Fitting an antibody to a helix and its tail

A protein surface that mixes nonpolar and charged side chains poses a double problem: a binder must cover the nonpolar groups without stranding polar ones away from water. Here that surface was chiefly a helix and its trailing loop in a helix-turn-helix domain-containing protein, and the binder was an antibody Fv. All structures and effects on binding were computed, and none was measured.

Target sequence: MARALPDRYLTPTDLADLLGVPLETIYQWRRKDTGPRGFRVGRHLRFDPEDVRVWVASLMYKEAA

Starting design: VH: QVQLVQSGAEVKKPGSSVKVSCKASGGRFSDNVYHWVRQAPGQGLEYLGYILLSYGQINYNEKFKGRVTITADKSTSTAYMELSSLRSEDTAVYYCARESGEIIGSPMAYWGQGTMVTVSS VL: DVVMTQSPLSLPVTLGQPASISCRSSQSIPDNPLRSSLYWFQQRPGQSPRRLIYKISNRSSGVPDRFSGSGSGTDFTLKISRVEAEDVGVYYCMQRRGLIITFGQGTKLEIK

Structure prediction before any mutation:
């Protein structure tokens, strides 16, 4: 995950590509109320790049498996 | 532009405590990881611990557990590191450092100017 | 827990010549950005540390392309293709495996 964050809100597809996970994983996180904070514009799910970065940071410093 | 401005130099006696501040400007304060690192005169870098306030995550290097406390104040955009029961070997420059706001997984992209803490009798 | 060993500890270099700094870890460091990685820092005389390389081989913003990082497992290298006067300072590697962050002991680069 060495890619720079874009200057725009991310779609679920954008987020899946950025994190290298299947799109279904993004929707599973939403159903389980996990993953990065997101919001809706109408019916469309969006993610603030800052919230994604902070969420990734929260994972980085957990005990190694 | 992101800046981390630390409090001024301190001279302390053995057995006392010191609290170093790190004021952040630029970017969102509570949405970042703030690391603390120290460097004794003529020596290398030594990790102390970090805070990520928005997720309630704080952790300390085991060497310093019981003596170090890392906190933050959102209203002033300031992170703090307090070291208690000071000894002469705690004489060092103390640095704060934070994540990049632009690149995922990019620790310690920005550093404060350092705070000299001298412990002497 | 994880010990990072740099070599050499002192590196005199002729201006314009290449320099190479080795960093060896006591445990394997997989390049998994969520779990673990390897980083390089430069500290010029009298200054705060500056991050040069993150995630083994990515240059930080403003770092000249004469700096490159490489390696995997337990062996990592920072290379400077042509040393400039401004490169004088101490270089540190740093590993992260989850909660555990460890610096190497530093390599002092100086122009001879």
């Amino acid at each position: 995950m060495a890619r720079a964050l874009p200057d725009r809100y991310l779609t679920p597809t954008d987020l899946a590509d950025l994190l290298g996970v299947p799109l279904e994983t993004i929707y599973q996180w939403r159903r389980k109320d996990t993953g990065p904070r997101g919001f809706r514009v109408g019916r469309h799910l969006r993610f603030d790049p800052e919230d994604v970065r902070v969420w990734v940071a929260s994972l980085m410093y957990k005990e190694a498996a | 532009q992101v800046q981390l401005v630390q409090s001024g130099a301190e001279v302390k006696k053995p057995g006392s405590s010191v609290k170093v501040s790190c004021k952040a400007s630029g970017g969102r304060f509570s949405d970042n990881v703030y690391h603390w690192v120290r460097q004794a005169p003529g020596q290398g870098l030594e990790y102390l611990g970090y805070i990520l306030l928005s997720y309630g995550q704080i952790n300390y290097n085991e060497k310093f557990k019981g003596r170090v406390t890392i906190t933050a104040d959102k209203s002033t955009s300031t992170a703090y590191m307090e070291l208690s029961s000071l000894r002469s070997e705690d004489t060092a420059v103390y640095y704060c450092a934070r994540e990049s706001g632009e690149i995922i997984g990019s620790p310690m992209a920005y550093w404060g100017q350092g705070t000299m803490v001298t412990v002497s009798s | 827990d994880v010990v990072m060993t740099q070599s050499p500890l002192s590196l005199p270099v002729t201006l314009g010549q290449p320099a190479s700094i080795s960093c060896r870890s006591s445990q394997s460091i997989p390049d998994n950005p969520l779990r673990s990685s390897l980083y390089w820092f430069q500290q010029r005389p009298g200054q705060s540390p500056r991050r040069l390389i993150y995630k083994i081989s990515n240059r930080s913003s403003g770092v000249p392309d004469r700096f490159s990082g490489s390696g995997s497992g337990t062996d990592f290298t920072l290379k400077i293709s042509r040393v400039e006067a401004e490169d004088v300072g101490v270089y540190y590697c740093m590993q992260r495996r989850g909660l555990i962050i460890t610096f190497g002991q530093g390599t002092k680069l100086e122009i001879k």

Numbering runs sequentially along each chain. Antibody residues are labeled heavy-chain or light-chain, and all others belong to the target. At the start, both antibody chains surrounded target Tyr61, while CDR-H2 lay along the helix. Each design was made from, and compared with, the best so far, called the working design.

Light-chain Gly98Leu, in CDR-L3, was predicted to be affinity-reducing. The glycine had only grazed target Met60, Tyr61 and Lys62. The mutant could not be placed reliably on the target, so contacts offered no explanation, and the starting design was retained.

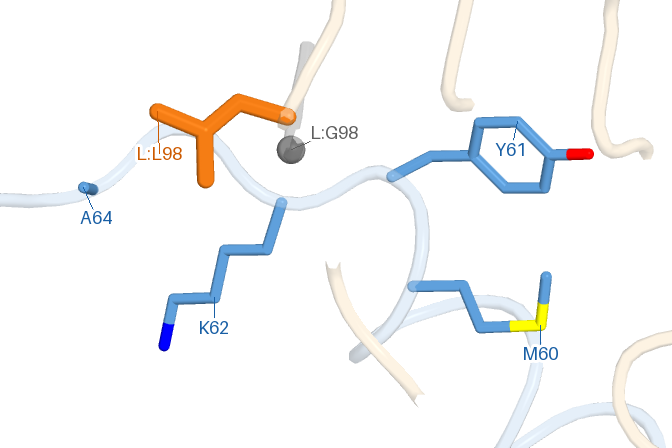
Light-chain Gly98Leu, with the old residue gray, the new one orange and target Met60, Tyr61, Lys62 and Ala64 blue. Dashes in these pictures mark polar contacts in a single prediction; a bond that most other predictions lack is treated as absent in the text.

Following heavy-chain Gly105Val, in CDR-H3, computed affinity was maintained. Glycine had brushed target Val56 and Met60, whereas valine lay against both, and against Arg53 and Ala57. However, heavy-chain Glu102 lost its backbone hydrogen bond with target Leu5, which may have offset the added packing. The mutation was set aside.

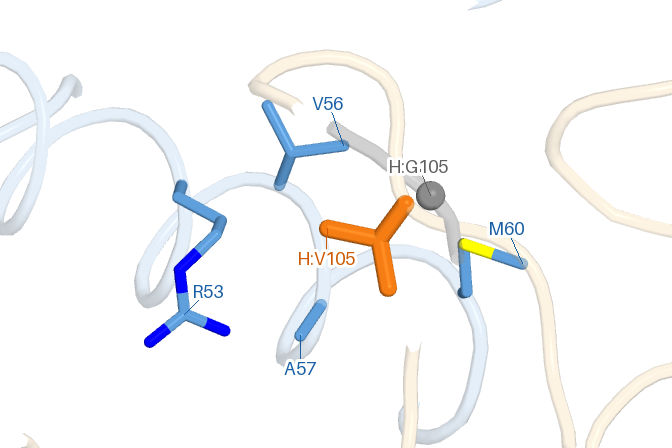
Heavy-chain Gly105Val with target Arg53, Val56, Ala57 and Met60.

With light-chain Leu34Ile + Leu99Gly, the antibody was predicted to bind more tightly. In CDR-L1, isoleucine kept contact with target Leu59 and exchanged Met1 for Met60. In CDR-L3, leucine had rested on target Tyr61 and Glu63, but glycine formed a backbone-to-backbone hydrogen bond with Tyr61, perhaps because it permits conformations that other residues disfavor. Heavy-chain Tyr50 also gained a hydrogen bond to the Tyr61 backbone. This became the working design.

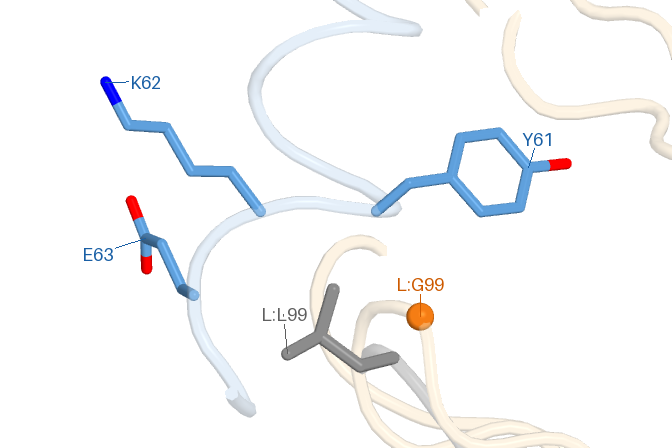
Light-chain Leu99Gly with target Tyr61, Lys62 and Glu63.

Once heavy-chain Gly101Ala was introduced into CDR-H3, the modeled antibody was neither a tighter nor a weaker binder. Like glycine, alanine only skimmed target Leu5 and Arg53, so its methyl group probably buried little surface. A salt bridge appeared between heavy-chain Arg28 and target Asp48 without evident benefit, and glycine was kept.

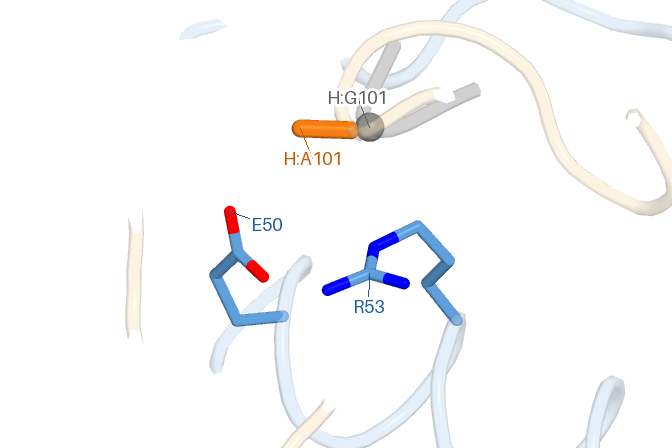
Heavy-chain Gly101Ala with target Glu50 and Arg53.

In the presence of heavy-chain Val33Glu + His35Phe, predicted binding was greatly diminished. Both original CDR-H1 residues had pressed against target Tyr61, and the mutant had no dependable bound structure. A carboxylate may have been costly to bury there, or phenylalanine may have crowded the tyrosine, but the effects were not separated. Both were rejected.

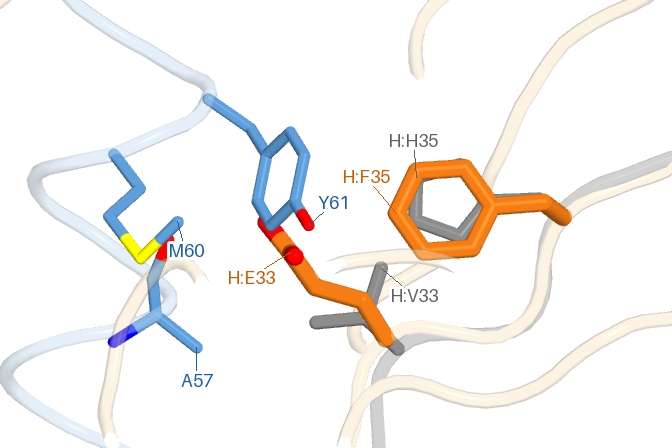
Heavy-chain Val33Glu + His35Phe, laid onto the earlier design's pose, with target Ala57, Met60 and Tyr61.

Owing to heavy-chain Glu99Asp, the modeled interaction was reinforced. This CDR-H3 glutamate had made only glancing contact with target Arg53, Ala57, Met60 and Tyr61. Aspartate, with the same charge and one methylene fewer, both packed against Tyr61 and hydrogen-bonded to it, suggesting that length mattered. Heavy-chain Ile103 also gained contact with target Leu18 and Pro49, while the loop gave up backbone hydrogen bonds to Arg3 and Leu5. The mutation was carried forward.

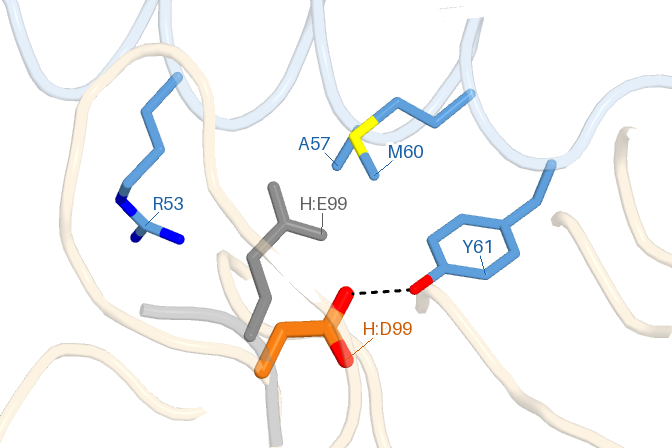
Heavy-chain Glu99Asp with target Arg53, Ala57, Met60 and Tyr61.

Heavy-chain Val33Gln + light-chain Ile100Ala was predicted to be affinity-neutral. Glutamine largely lost valine's packing against target Tyr61, and neither light-chain residue touched the target steadily. Heavy-chain Asn59 replaced heavy-chain Tyr50 as a hydrogen-bond partner of the Tyr61 backbone, which may have helped preserve the fit. Neither mutation was adopted.

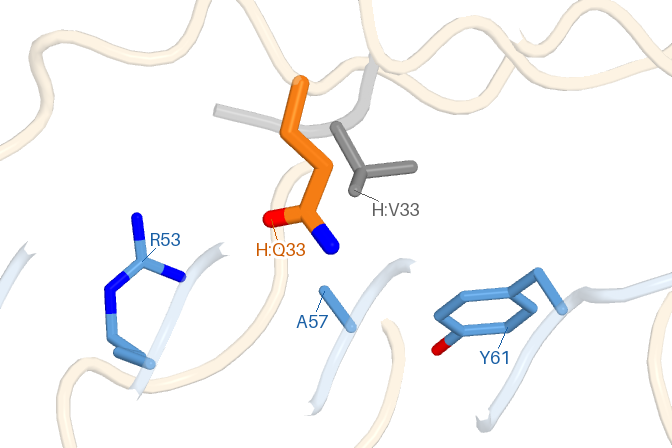
Heavy-chain Val33Gln with target Arg53, Ala57 and Tyr61.

Following heavy-chain Asp99Glu + light-chain Arg96Tyr, computed affinity decreased sharply. Glutamate lost aspartate's hydrogen bond and packing with target Tyr61. In CDR-L3, arginine had contacted Met60 and Tyr61 and hydrogen-bonded to the Met60 backbone, whereas tyrosine kept only the Met60 packing. Both chains thus loosened their hold on Tyr61, a plausible cause of the large loss. The pair was discarded.

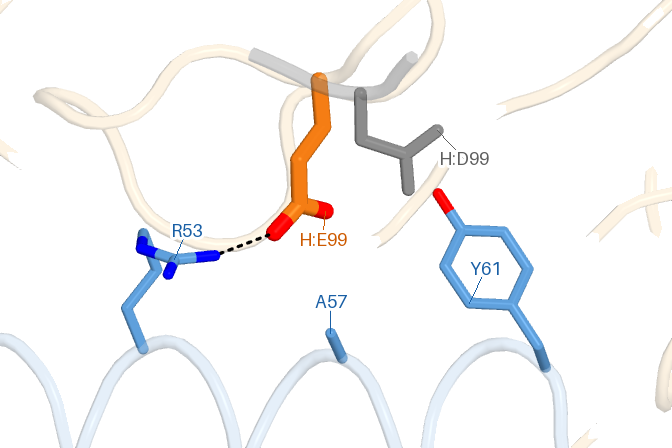
Heavy-chain Asp99Glu with target Arg53, Ala57 and Tyr61.

With heavy-chain Ile103Leu + light-chain Ile100Leu, the antibody was expected to bind about as tightly. The CDR-H3 isoleucine had covered target Leu18, Pro49 and Val52, and leucine shifted to Leu5 and Leu18, apparently trading one nonpolar footing for another. Light-chain position 100 still made no lasting contact. The working design was unchanged.

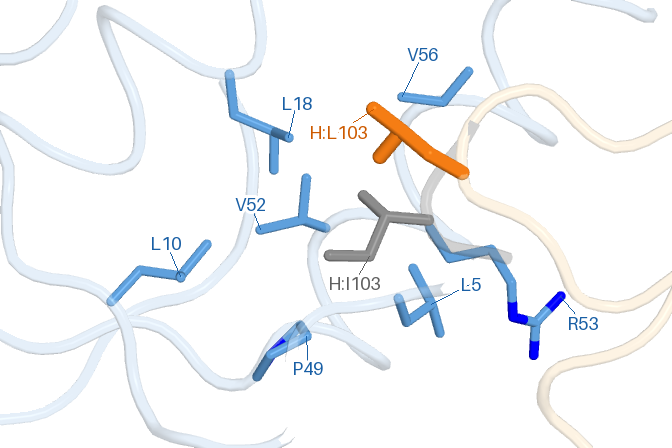
Heavy-chain Ile103Leu with target Leu5, Leu18, Pro49, Val52 and their neighbors.

Once light-chain Ile34Leu was introduced, modeled binding became neither tighter nor weaker. Either isomer lay against target Met60. This reversal suggested that light-chain Leu99Gly had supplied most of the earlier paired gain, although the background had since changed. Isoleucine stayed.

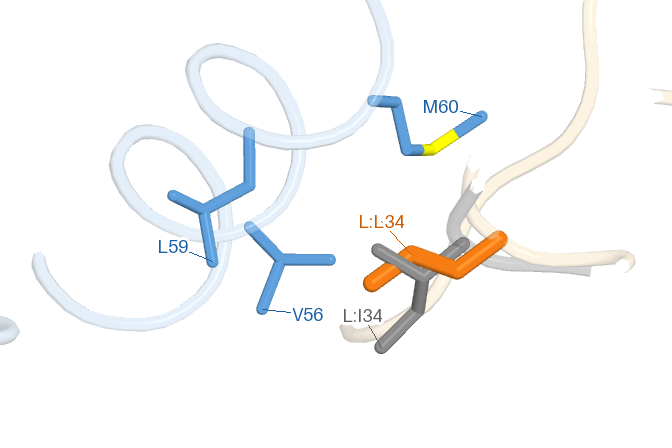
Light-chain Ile34Leu with target Val56, Leu59 and Met60.

In the presence of heavy-chain Asn59Pro + Gly105Val, predicted binding was diminished. Valine again packed against the helix, while proline lost asparagine's faint contact with target Glu63. Nearby in CDR-H2, heavy-chain Gln57 lost its hydrogen bond and packing with target Ser58, and heavy-chain Tyr55 parted from Trp55. Since valine alone had been neutral earlier, proline's constrained backbone was the likelier cause. Neither was kept.

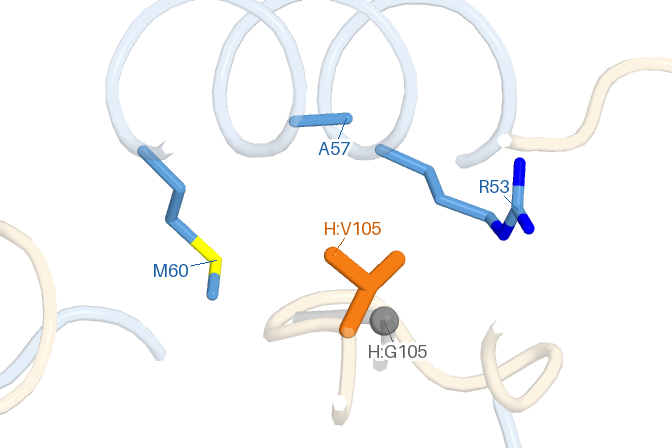
Heavy-chain Gly105Val with target Arg53, Ala57 and Met60.

Light-chain Ile101Leu left the modeled interaction undisturbed. This CDR-L3 isoleucine had scarcely reached target Tyr61, and leucine settled against it. Further nonpolar contact perhaps added little to an already well-surrounded ring, and the mutation was not retained.

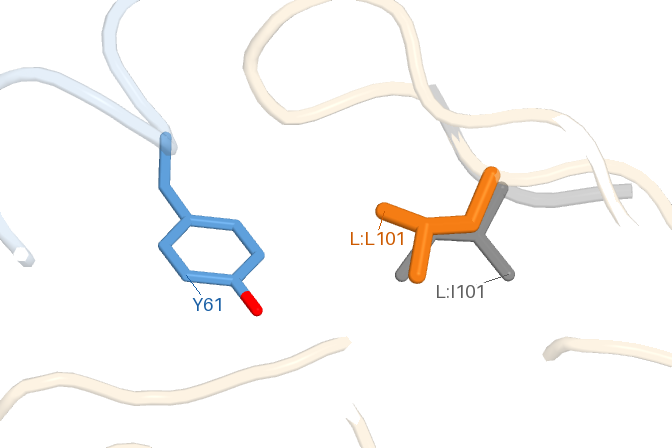
Light-chain Ile101Leu with target Tyr61.

Heavy-chain Ser54Leu, in CDR-H2, was computed to be affinity-neutral. Leucine turned serine's slight contact with target Val54 into nonpolar packing, but heavy-chain Tyr50 lost its hydrogen bond to the Tyr61 backbone. The changes may have canceled, and serine remained.

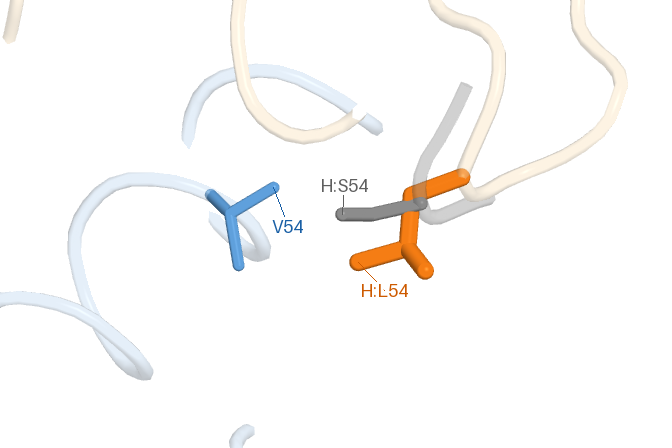
Heavy-chain Ser54Leu with target Val54.

Following heavy-chain Gly101Ala + light-chain Gly98Phe, predicted affinity was maintained. Alanine again hardly met the target, whereas phenylalanine lay against target Lys62 and Glu63, showing that this position could accommodate bulk in the current background. Losses elsewhere, including heavy-chain Ile103's packing with target Leu18 and Pro49, may have balanced the gain. The working design stood.

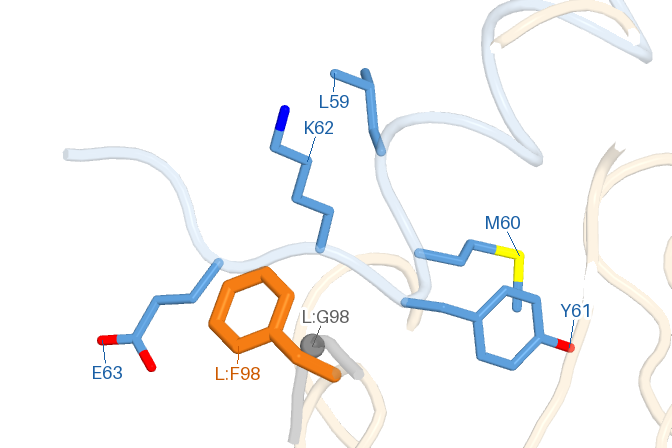
Light-chain Gly98Phe with target Leu59 through Glu63.

With light-chain Arg96Tyr + Ile100Phe, the antibody was predicted to bind about as tightly. Tyrosine lost arginine's hydrogen bond to the target Met60 backbone but this time packed against both Met60 and Tyr61, as did heavy-chain Pro107. Phenylalanine merely brushed target Glu63. The arginine therefore seemed replaceable here, and the earlier sharp loss probably depended on also removing heavy-chain Asp99. The pair was not carried forward.

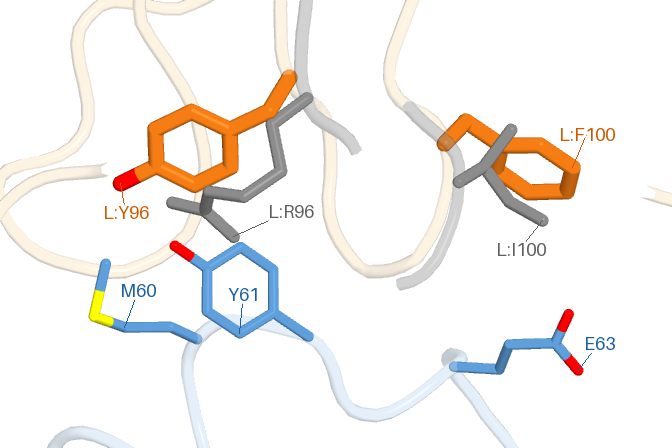
Light-chain Arg96Tyr + Ile100Phe with target Met60, Tyr61 and Glu63.

Once heavy-chain Asp99Tyr + light-chain Ile34Thr was introduced, the modeled antibody became a weaker binder. Tyrosine spread across target Ala57, Met60 and Tyr61 but lacked aspartate's hydrogen bond. Threonine kept the Met60 contact and added Leu59. Broader packing apparently could not replace the polar bond, although threonine's polarity beside nonpolar residues may also have contributed. Both were dropped.

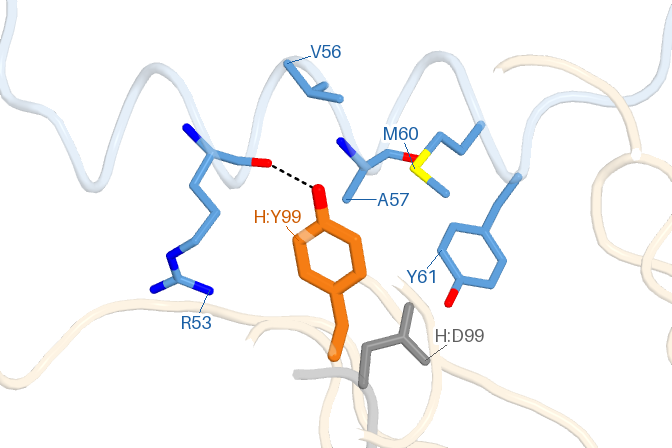
Heavy-chain Asp99Tyr with target Arg53, Val56, Ala57, Met60 and Tyr61.

In the presence of heavy-chain Asn32His + light-chain Gly98Tyr, predicted binding was enhanced. In CDR-H1, histidine hydrogen-bonded to target Arg53, which asparagine had only grazed in the working design, and heavy-chain Arg28 gained a salt bridge with target Glu50. Tyrosine replaced glycine's faint contacts with packing along target Lys62, Glu63 and Ala64, where a ring with a polar tip plausibly suited the charged tail. Neither mutation was tested alone, and both were kept.

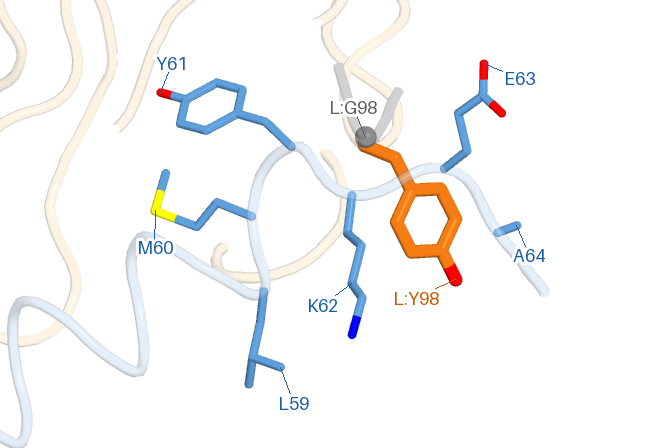
Light-chain Gly98Tyr with target Leu59 through Ala64.

This design was the best overall, combining heavy-chain Asn32His + Glu99Asp with light-chain Leu34Ile + Gly98Tyr + Leu99Gly. It was predicted to bind far better than the start, although its interface was modeled with only moderate confidence.

Final design: VH: QVQLVQSGAEVKKPGSSVKVSCKASGGRFSDHVYHWVRQAPGQGLEYLGYILLSYGQINYNEKFKGRVTITADKSTSTAYMELSSLRSEDTAVYYCARDSGEIIGSPMAYWGQGTMVTVSS VL: DVVMTQSPLSLPVTLGQPASISCRSSQSIPDNPIRSSLYWFQQRPGQSPRRLIYKISNRSSGVPDRFSGSGSGTDFTLKISRVEAEDVGVYYCMQRRYGIITFGQGTKLEIK

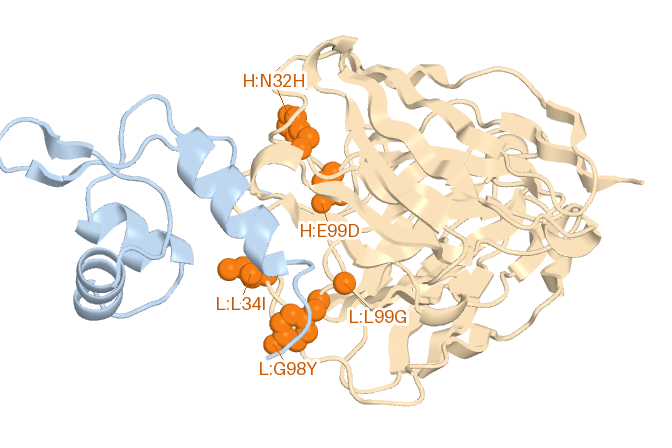
The final complex, with the target pale blue, the antibody pale orange and side chains differing from the start as orange spheres.

The predictions favored a binder that enclosed target Tyr61 and satisfied its polar groups. That meant a short carboxylate at heavy-chain 99, glycine's backbone hydrogen bond at light-chain 99, and packing from heavy-chain Val33, His35 and Tyr50 and from arginine or tyrosine at light-chain 96. They also favored, as a pair, a hydrogen-bonding histidine at heavy-chain 32 facing target Arg53 and a tyrosine at light-chain 98 along the tail. Leucine and isoleucine served about equally at heavy-chain 103 and light-chain 34, and extra nonpolar packing alone brought little. The changes to avoid were leucine at light-chain 98 in the starting background, glutamate and phenylalanine together at heavy-chain 33 and 35, probably proline at heavy-chain 59, and replacements of heavy-chain Asp99 that gave up its hydrogen bond to target Tyr61.